The binder covers a surface made mostly of loops on a YbhB/YbcL family Raf kinase inhibitor-like protein from the Terrabacteria group. Exposed prolines and other hydrophobic side chains lie there beside lysines and arginines. All structures here, and all verdicts on whether a change helps binding, are computed rather than measured.

Target: MKELKLSSPAFQEGGLIPLKHTGYGEDISPEFRLDGLQEGAVSLAIIMNDIDHPIPAYNHWVIWNLPVMTVIPENIPRGPQLESLGNAMQGRGYGKNRYRGPKPPFHWSHRYSYHVYVLDCLLDLPSTAGKRDLLSAMEGHILQQAVLTGHYR

Starting design, a 90-residue minibinder: EVGYFVVRFDEDETAEEILEEAETGIIELGLNLELLDIIKDLLNNFDPDKYDYLERYFSDDTYDYIITIFYAYDLDKFFIILYYFEKENQ

This is the structural model for those sequences.
């Protein structure tokens, strides 16, 4: 089984998330790069959480049914269903059918995790689904996963 | 350092119940009771179908405050979070 590696040109593991990917800037999703995708991959999913939020692991973003790709583009469009990305679906987190980036108060440093999952199937979830629904639907279907963690203050 | 106080609630709770919980927390923390008017305004104006969140700023002689309201879909709960940060003494 090949280890999945997740990176971004926007920031390194543990590094500062650039302003443009935050609620203080343009609030657009970062580009992600994957190395080590294995056979049997059918789709990708992303879950973004604020690790240091008063609500533990507060969910910012959920997206699933992305086509298998080694480069997930920056600035994924808003909306529940993304025709330009193989009809990938975005659900409901802090961002409603969209990415919403870091926005910690008072320059309070928060860590943010971007979890990428490689799945052996497409998921049948409505655009009203949240992190709990997505995690439940992925159970038994995850071939690989990786996390990239950044911070913002 | 940033302090915070969390009120979690669902659709079954009245504004009066939510404000009573908030008042208790504000008093226990020695914070400004004027925050209750802000919380009431947020409760009156927040619609999760329209807004991802609402946010208000307030300041007194001791603290700067940020008050936010939102609905957490993965928890099926509403939250009000009051953040406070002590001003530098001069």
């Amino acid at each position: 089984m090949k280890e999945l590696k997740l990176s971004s040109p926007a920031f390194q593991e543990g590094g500062l998330i650039p302003l443009k990917h935050t609620g203080y800037g343009e609030d657009i999703s970062p580009e992600f790069r994957l190395d080590g995708l294995q056979e049997g991959a059918v789709s990708l999913a992303i879950i973004m959480n604020d690790i240091d939020h008063p609500i533990p692991a507060y969910n910012h973003w959920v997206i699933w049914n992305l086509p298998v790709m080694t480069v997930i583009p920056e600035n994924i469009p808003r909306g529940p269903q993304l025709e330009s990305l193989g009809n990938a679906m975005q659900g409901r987190g802090y961002g409603k059918n969209r990415y919403r980036g870091p926005k910690p108060p008072f320059h309070w440093s928060h860590r943010y995790s971007y979890h990428v999952y490689v799945l052996d199937c497409l998921l049948d979830l409505p655009s009203t689904a949240g992190k709990r629904d997505l995690l439940s639907a992925m159970e038994g279907h995850i071939l690989q996963q990786a996390v990239l963690t950044g911070h913002y203050r | 350092e940033v302090g915070y106080f969390v009120v979690r609630f669902d659709e079954d709770e009245t504004a009066e119940e939510i404000l009573e919980e908030a008042e208790t927390g504000i008093i226990e923390l020695g914070l400004n009771l004027e925050l209750l008017d802000i919380i009431k305004d947020l409760l009156n104006n927040f619609d999760p179908d329209k807004y991802d969140y609402l946010e208000r700023y307030f300041s007194d002689d001791t603290y700067d405050y940020i008050i936010t309201i939102f609905y957490a879909y993965d928890l099926d709960k509403f939250f009000i979070i009051l953040y406070y940060f002590e001003k530098e003494n001069q």

Every change is made in the binder, and each design is compared with the running best, initially the starting design.

Is it a help or a hindrance to change I to N at position 66, Y to F at 73, F to Y at 79 and Y to R at 83? Binder I66 and Y83 share target P105 and F106, with Y83 also reaching P54 and W108. Binder Y73 meets target R92, and F79 meets target I55.

Result: A large predicted hindrance. No reliable bound arrangement emerges, perhaps because polar side chains at 66 and 83 suit the hydrophobic patch poorly.

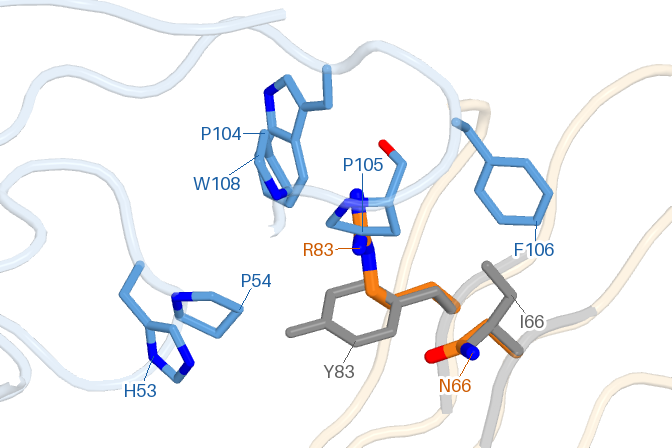
Y to R at 83 and I to N at 66, overlaid on the earlier pose near target P105 and F106, with old side chains gray, new ones orange and target residues blue. In every panel, a dashed line is a polar contact in that particular model; the text follows the consensus of the predictions, so the two can differ.

What happens to binding with F to R at position 5, L to Y at 75 and F to Q at 85? Binder F5 has no steady partner, loop residue L75 grazes target I55, and F85 rests on target F106.

Result: Predicted binding improves, and this becomes the running best. Binder Y75 settles against target I55, Q85 keeps F106, and R5 makes no steady contact. Binder D74 trades its salt bridge with target K131 for hydrogen bonds to the K131 and R132 backbone, while I81 leaves target I55. The tyrosine may seat the loop better, though its effect is not isolated.

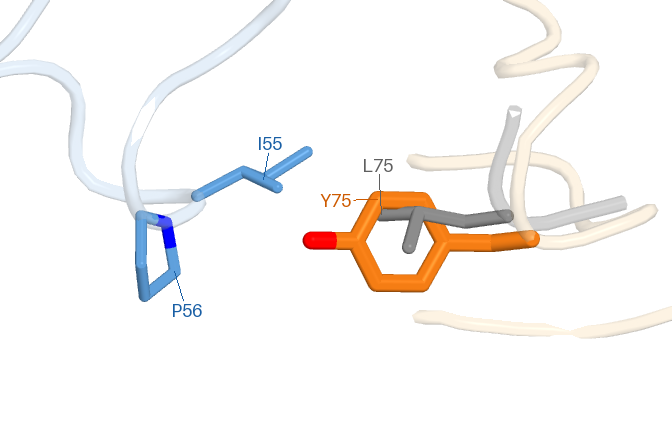
L to Y at 75, beside target I55 and P56.

Is the design with Y to I at position 53, F to L at 70, D to E at 76 and F to Y at 79 an upgrade or a downgrade? Binder Y53 touches target Y94 and hydrogen-bonds to K103. On the strands, F70 and F79 share target I55, F70 also meets Y58, and D76 has no steady partner.

Result: A predicted upgrade, and all four changes join the running best. The new side chains keep the same packing partners, the bond to target K103 goes, and binder I81 regains target I55. The smaller leucine may let the sheet fit more closely.

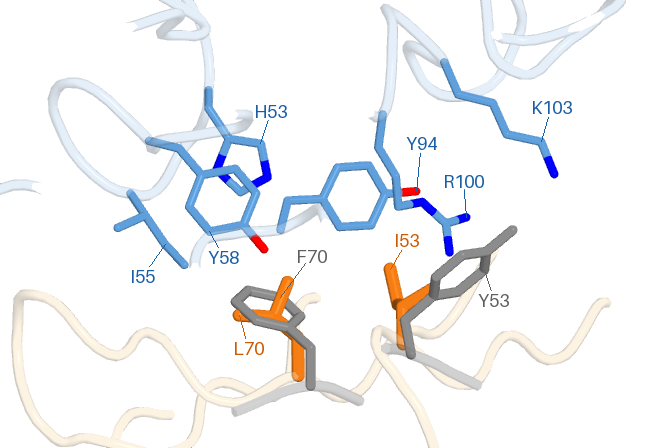
F to L at 70 and Y to I at 53, with target I55, Y58, Y94 and K103.

What is your verdict, help or hindrance, on D to E at position 52, I to T at 66, D to T at 74 and Y to K at 75? Binder D52 forms salt bridges with target R98 and R100, and D74 with target K131. Binder I66 covers target P105 and F106, while Y75 touches target I55 and hydrogen-bonds to the P56 backbone.

Result: A large predicted hindrance, with no dependable placement of the binder. Removing an acid and adding a lysine near target K131 and R132 may create repulsion.

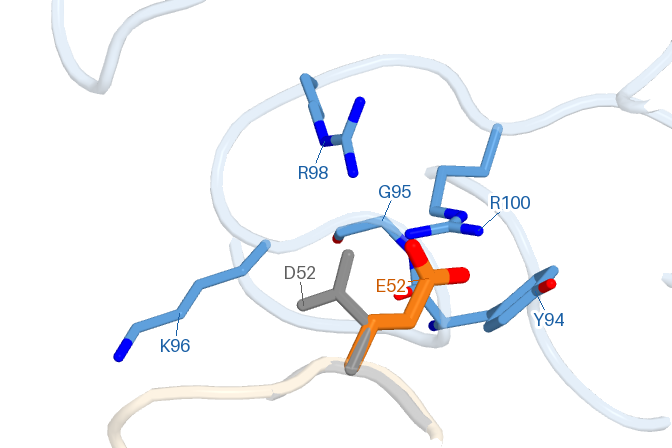
D to E at 52, overlaid on the earlier pose near target R98 and R100.

How does binding respond to V to M at position 6, D to N at 74, Y to W at 75 and Y to L at 83? Binder V6 grazes target P54, D74 holds target K131 and R132, Y75 holds I55 and P56, and Y83 spans P54, P105, F106 and W108.

Result: Predicted binding deteriorates sharply. Binder M6 gains target P54 and I55, but L83 loses P54 and W75 loses I55. Binder N74 shifts toward target A57 and N59, without the salt bridge. These losses plausibly outweigh the methionine's gains.

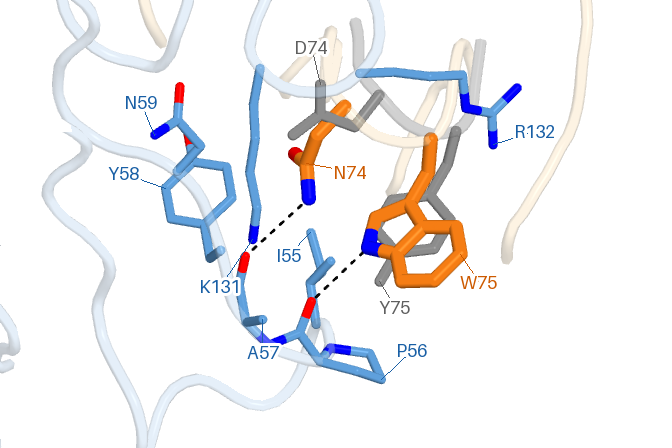
D to N at 74 and Y to W at 75, with target P56, A57, N59 and K131.

Do E to N at position 55, Y to I at 65 and I to P at 81 make an upgrade or a downgrade? Binder E55 and Y65 only brush target K103 and F106, respectively, while I81 lies against target P54 and I55.

Result: A large predicted downgrade, with no convincing complex. Proline lacks the backbone NH used in strand pairing, so it may disrupt the fourth strand.

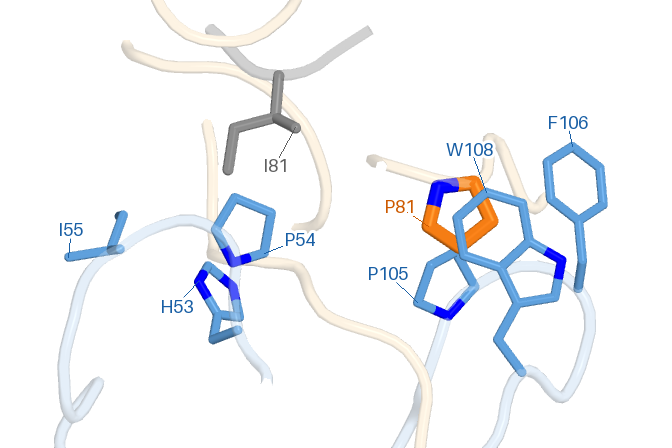
I to P at 81, overlaid on the earlier pose near target P54 and I55.

Would G to K at position 3, E to D at 34, L to F at 70 and Q to K at 85 help or hinder? Binder G3 grazes target W108, helical E34 has no steady partner, and L70 meets target I55 and Y58. Binder Q85 touches target F106 and hydrogen-bonds to W108.

Result: A predicted hindrance. Binder K85 loses that hydrogen bond. Binder F70 keeps both partners, but I81 loses target I55 and Y75 its bond to P56, again suggesting that a ring at 70 crowds its neighbours.

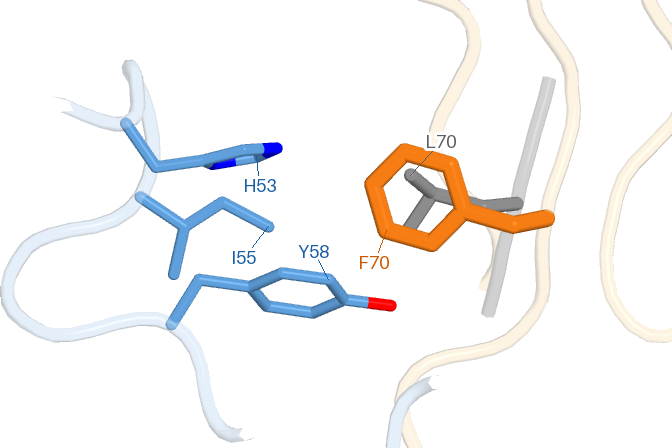
L to F at 70, with target I55 and Y58.

What happens when the binder carries D to W at position 64, I to M at 66, Y to L at 83 and Q to H at 85? All four original strand residues touch target F106, and binder Y83 reaches across to target P54.

Result: Predicted binding falls steeply. Binder W64 and M66 add no partners, L83 loses target P54 and F106, and H85 lacks the bond to W108. Binder I53 also leaves target Y94. Leucine seems too short to span the patch.

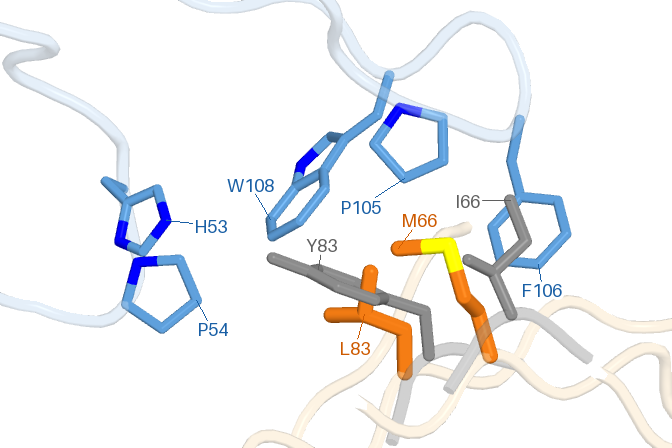
Y to L at 83 and I to M at 66, with target P54, P105, F106 and W108.

Is it an upgrade or a downgrade to change Y to V at position 4, Y to N at 75 and Y to F at 83? Binder Y4 touches target P54, Y75 holds target I55 and P56, and Y83 spans the proline and aromatic patch.

Result: A predicted downgrade. Binder F83 keeps the tyrosine's partners and V4 adds target W108, but N75 only skims target I55. The weakened loop contact is the likeliest cost.

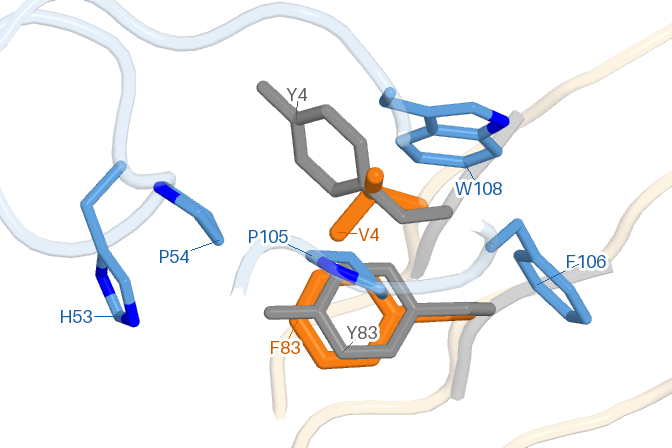
Y to F at 83 and Y to V at 4, with target P54, F106 and W108.

Is binding helped or hindered by Y to R at position 4, D to H at 64, Y to R at 75 and Y to H at 83? Binder Y4 and Y83 share target P54, D64 touches target F106, and Y75 leans on target I55.

Result: Greatly hindered, in the prediction. Binder R4 bonds to the backbone of target D52, but H83 loses target P54, R75 loses I55, and D74 loses its bond to the K131 backbone. Polar replacements probably cover the hydrophobic surface less well.

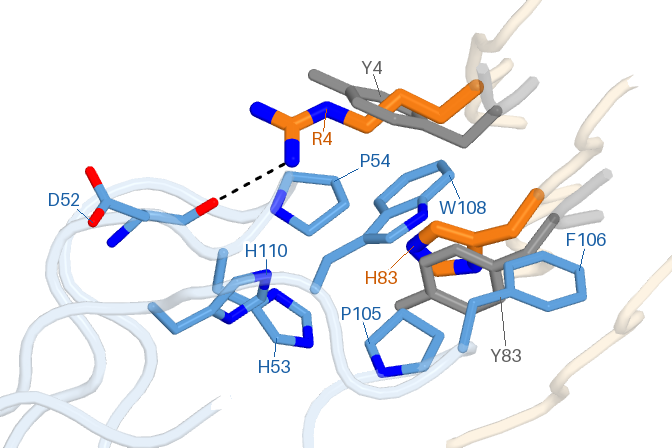
Y to H at 83 and Y to R at 4, with target D52, P54 and W108.

What becomes of binding with A to S at position 72, Y to F at 79 and Q to Y at 85? Binder A72 brushes target I55 and Y58, Y79 rests on target I55, and Q85 hydrogen-bonds to target W108.

Result: Predicted binding deteriorates greatly. Binder S72 has no steady contact, F79 keeps target I55, and Y85 touches target F106 and W108 without the hydrogen bond. These modest differences do not explain so large a drop.

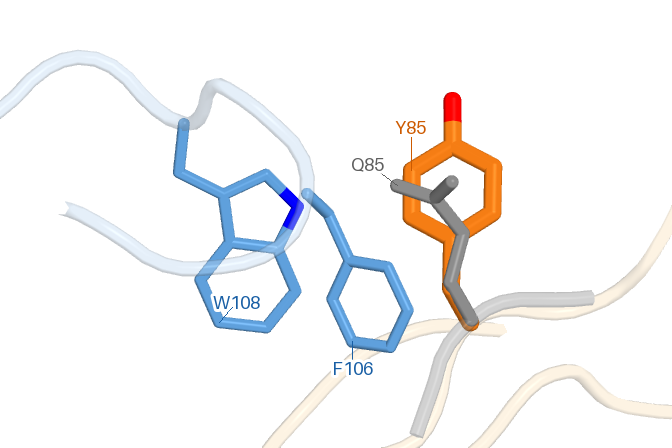
Q to Y at 85, with target F106 and W108.

Upgrade or downgrade: P to A at position 48, E to D at 55, Y to V at 75 and Y to R at 79? Binder P48 and E55 graze target K96 and K103, respectively, and both tyrosines touch target I55.

Result: A large predicted downgrade. Of the new residues, only R79 keeps a steady contact. Binder D74 loses its bond to the target K131 backbone, and Y83 loses target F106. Valine may be too small to brace the loop.

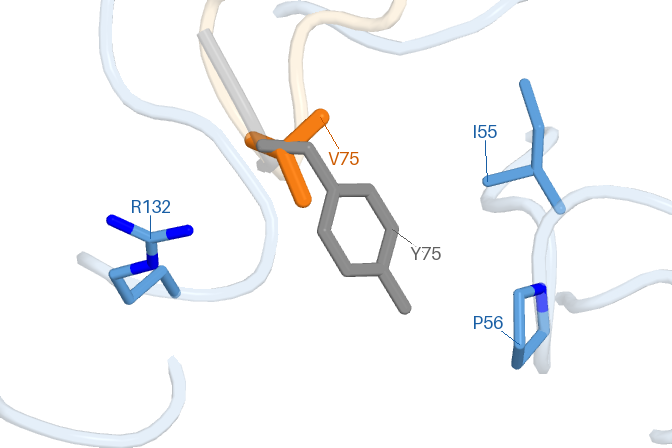
Y to V at 75, with target I55, P56 and R132.

Are G to A at position 3, Y to I at 4, D to E at 52 and E to M at 55 a help or a hindrance? Binder G3 skims target W108, Y4 touches target P54, D52 pairs with target R98 and R100, and E55 skims K103.

Result: A large predicted hindrance. Binder I4 adds target W108, while A3 and M55 make little or no contact. Binder E52 keeps target R100 but exchanges R98 for contacts with K96, so the longer acid may fit this site poorly.

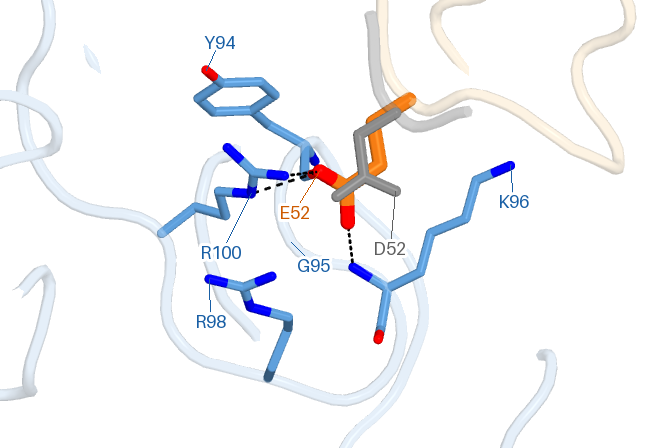
D to E at 52, with target K96, R98 and R100.

How does binding fare with V to F at position 2, D to E at 52, L to Y at 70 and Y to F at 79? Binder V2 touches target W108, D52 pairs with target R98 and R100, and L70 and Y79 share target I55.

Result: Predicted binding drops sharply. Binder E52 keeps both salt bridges while shifting from target Y94 toward G95 and K96, and the others keep their partners. The contacts offer no clear explanation, though that shift or crowding at 70 could contribute.

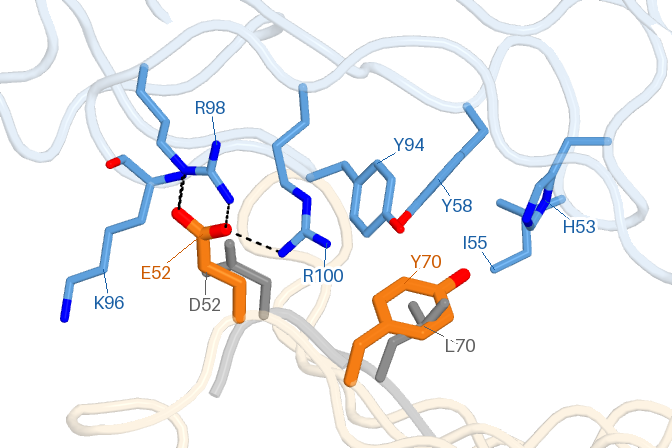
D to E at 52 and L to Y at 70, with target I55, Y58, R98 and R100.

Is a binder with D to R at position 74, Y to F at 75 and Y to E at 79 an upgrade or a downgrade? Binder D74 grips target K131 and R132, and both tyrosines lie against target I55.

Result: A large predicted downgrade. Binder R74 moves to target Y58, F75 has no steady contact, and E79 hardly reaches the target. Binder L70 loses both partners, and I81 loses target P54. Charge repulsion at 74 may dislodge the whole region.

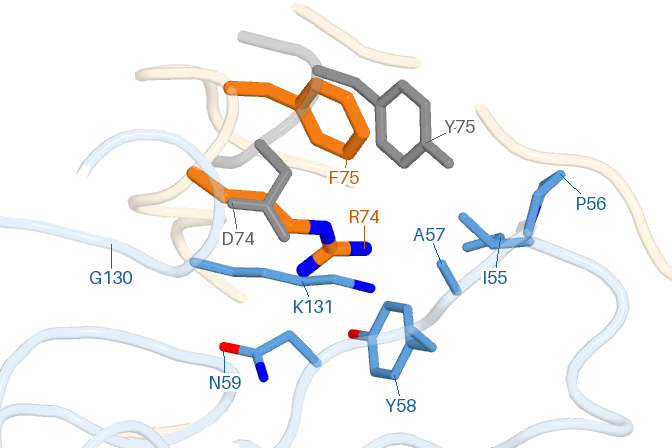
D to R at 74 and Y to F at 75, with target I55, Y58 and K131.

Would you call D to N at position 52, E to Y at 55 and Y to V at 75 a help or a hindrance? Binder D52 bridges target R98 and R100, E55 brushes target K103, and Y75 holds target I55 and P56.

Result: A large predicted hindrance. Binder N52 hydrogen-bonds to target G93, Y94 and K96, Y55 stays marginal, and V75 disengages. The new bonds apparently cannot replace the lost salt bridges and loop packing.

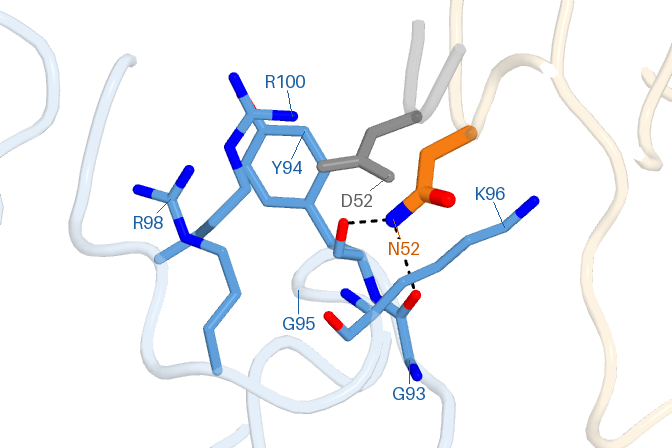
D to N at 52, with target G93, Y94 and K96.

What happens to binding with D to P at position 52, Y to D at 73 and Y to A at 84? Binder D52 meets target Y94, R98 and R100, Y73 rests on target R92, and Y84 grazes target F106 and W108.

Result: Predicted binding deteriorates. Binder P52 keeps only target Y94, A84 remains marginal, and D73 leaves target R92 for a salt bridge with K96. That new pair may partly offset those lost at 52.

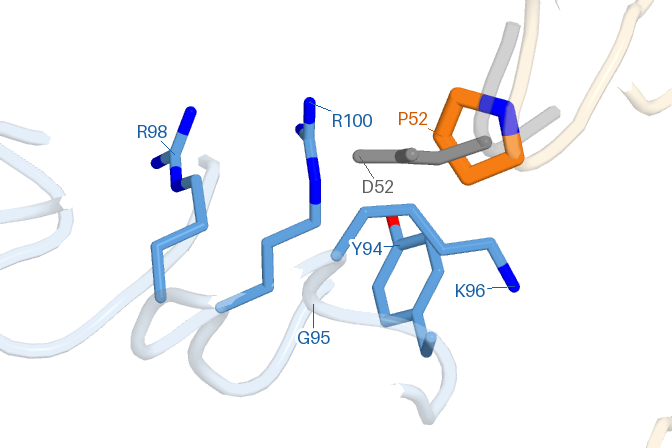
D to P at 52, with target Y94, R98 and R100.

The best overall is the third design, predicted to bind far better than the start. It carries R5, Y75 and Q85 from the second design, and adds I53, L70, E76 and Y79.

Final sequence: EVGYRVVRFDEDETAEEILEEAETGIIELGLNLELLDIIKDLLNNFDPDKYDILERYFSDDTYDYIITILYAYDYEKFYIILYYQEKENQ

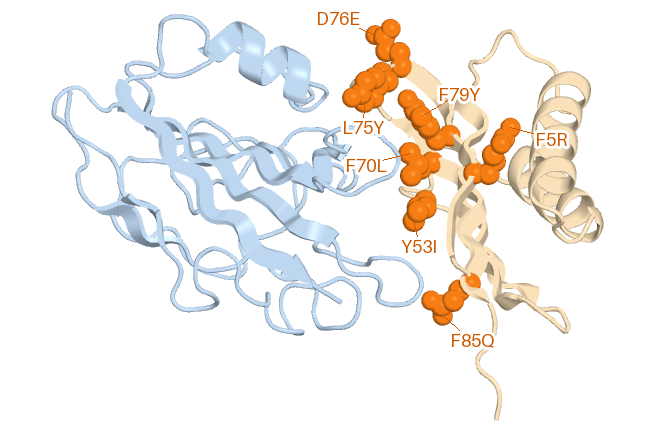
The final complex, with the target pale blue, the binder pale orange and side chains that differ from the start as orange spheres.

Because changes come in groups, the preferences at single positions are inferences. The predictions favor a largely hydrophobic sheet face. Binder I66 and a large aromatic at 83 cover target P105 and F106, with the ring also reaching P54 and W108. Binder L70, Y79 and I81 gather around target I55, and Q85 offers a hydrogen bond to target W108.

In the binder's loops, the predictions favor short acids facing positive charge: D52 for target R98 and R100, and D74 for target K131 and R132. They also favor tyrosine at 75, which both covers target I55 and bonds to the P56 backbone. They argue against lengthening the acid at 52, removing either acid, putting smaller or charged side chains at 75 or 83, returning a ring to 70, and placing proline in the strand at 81.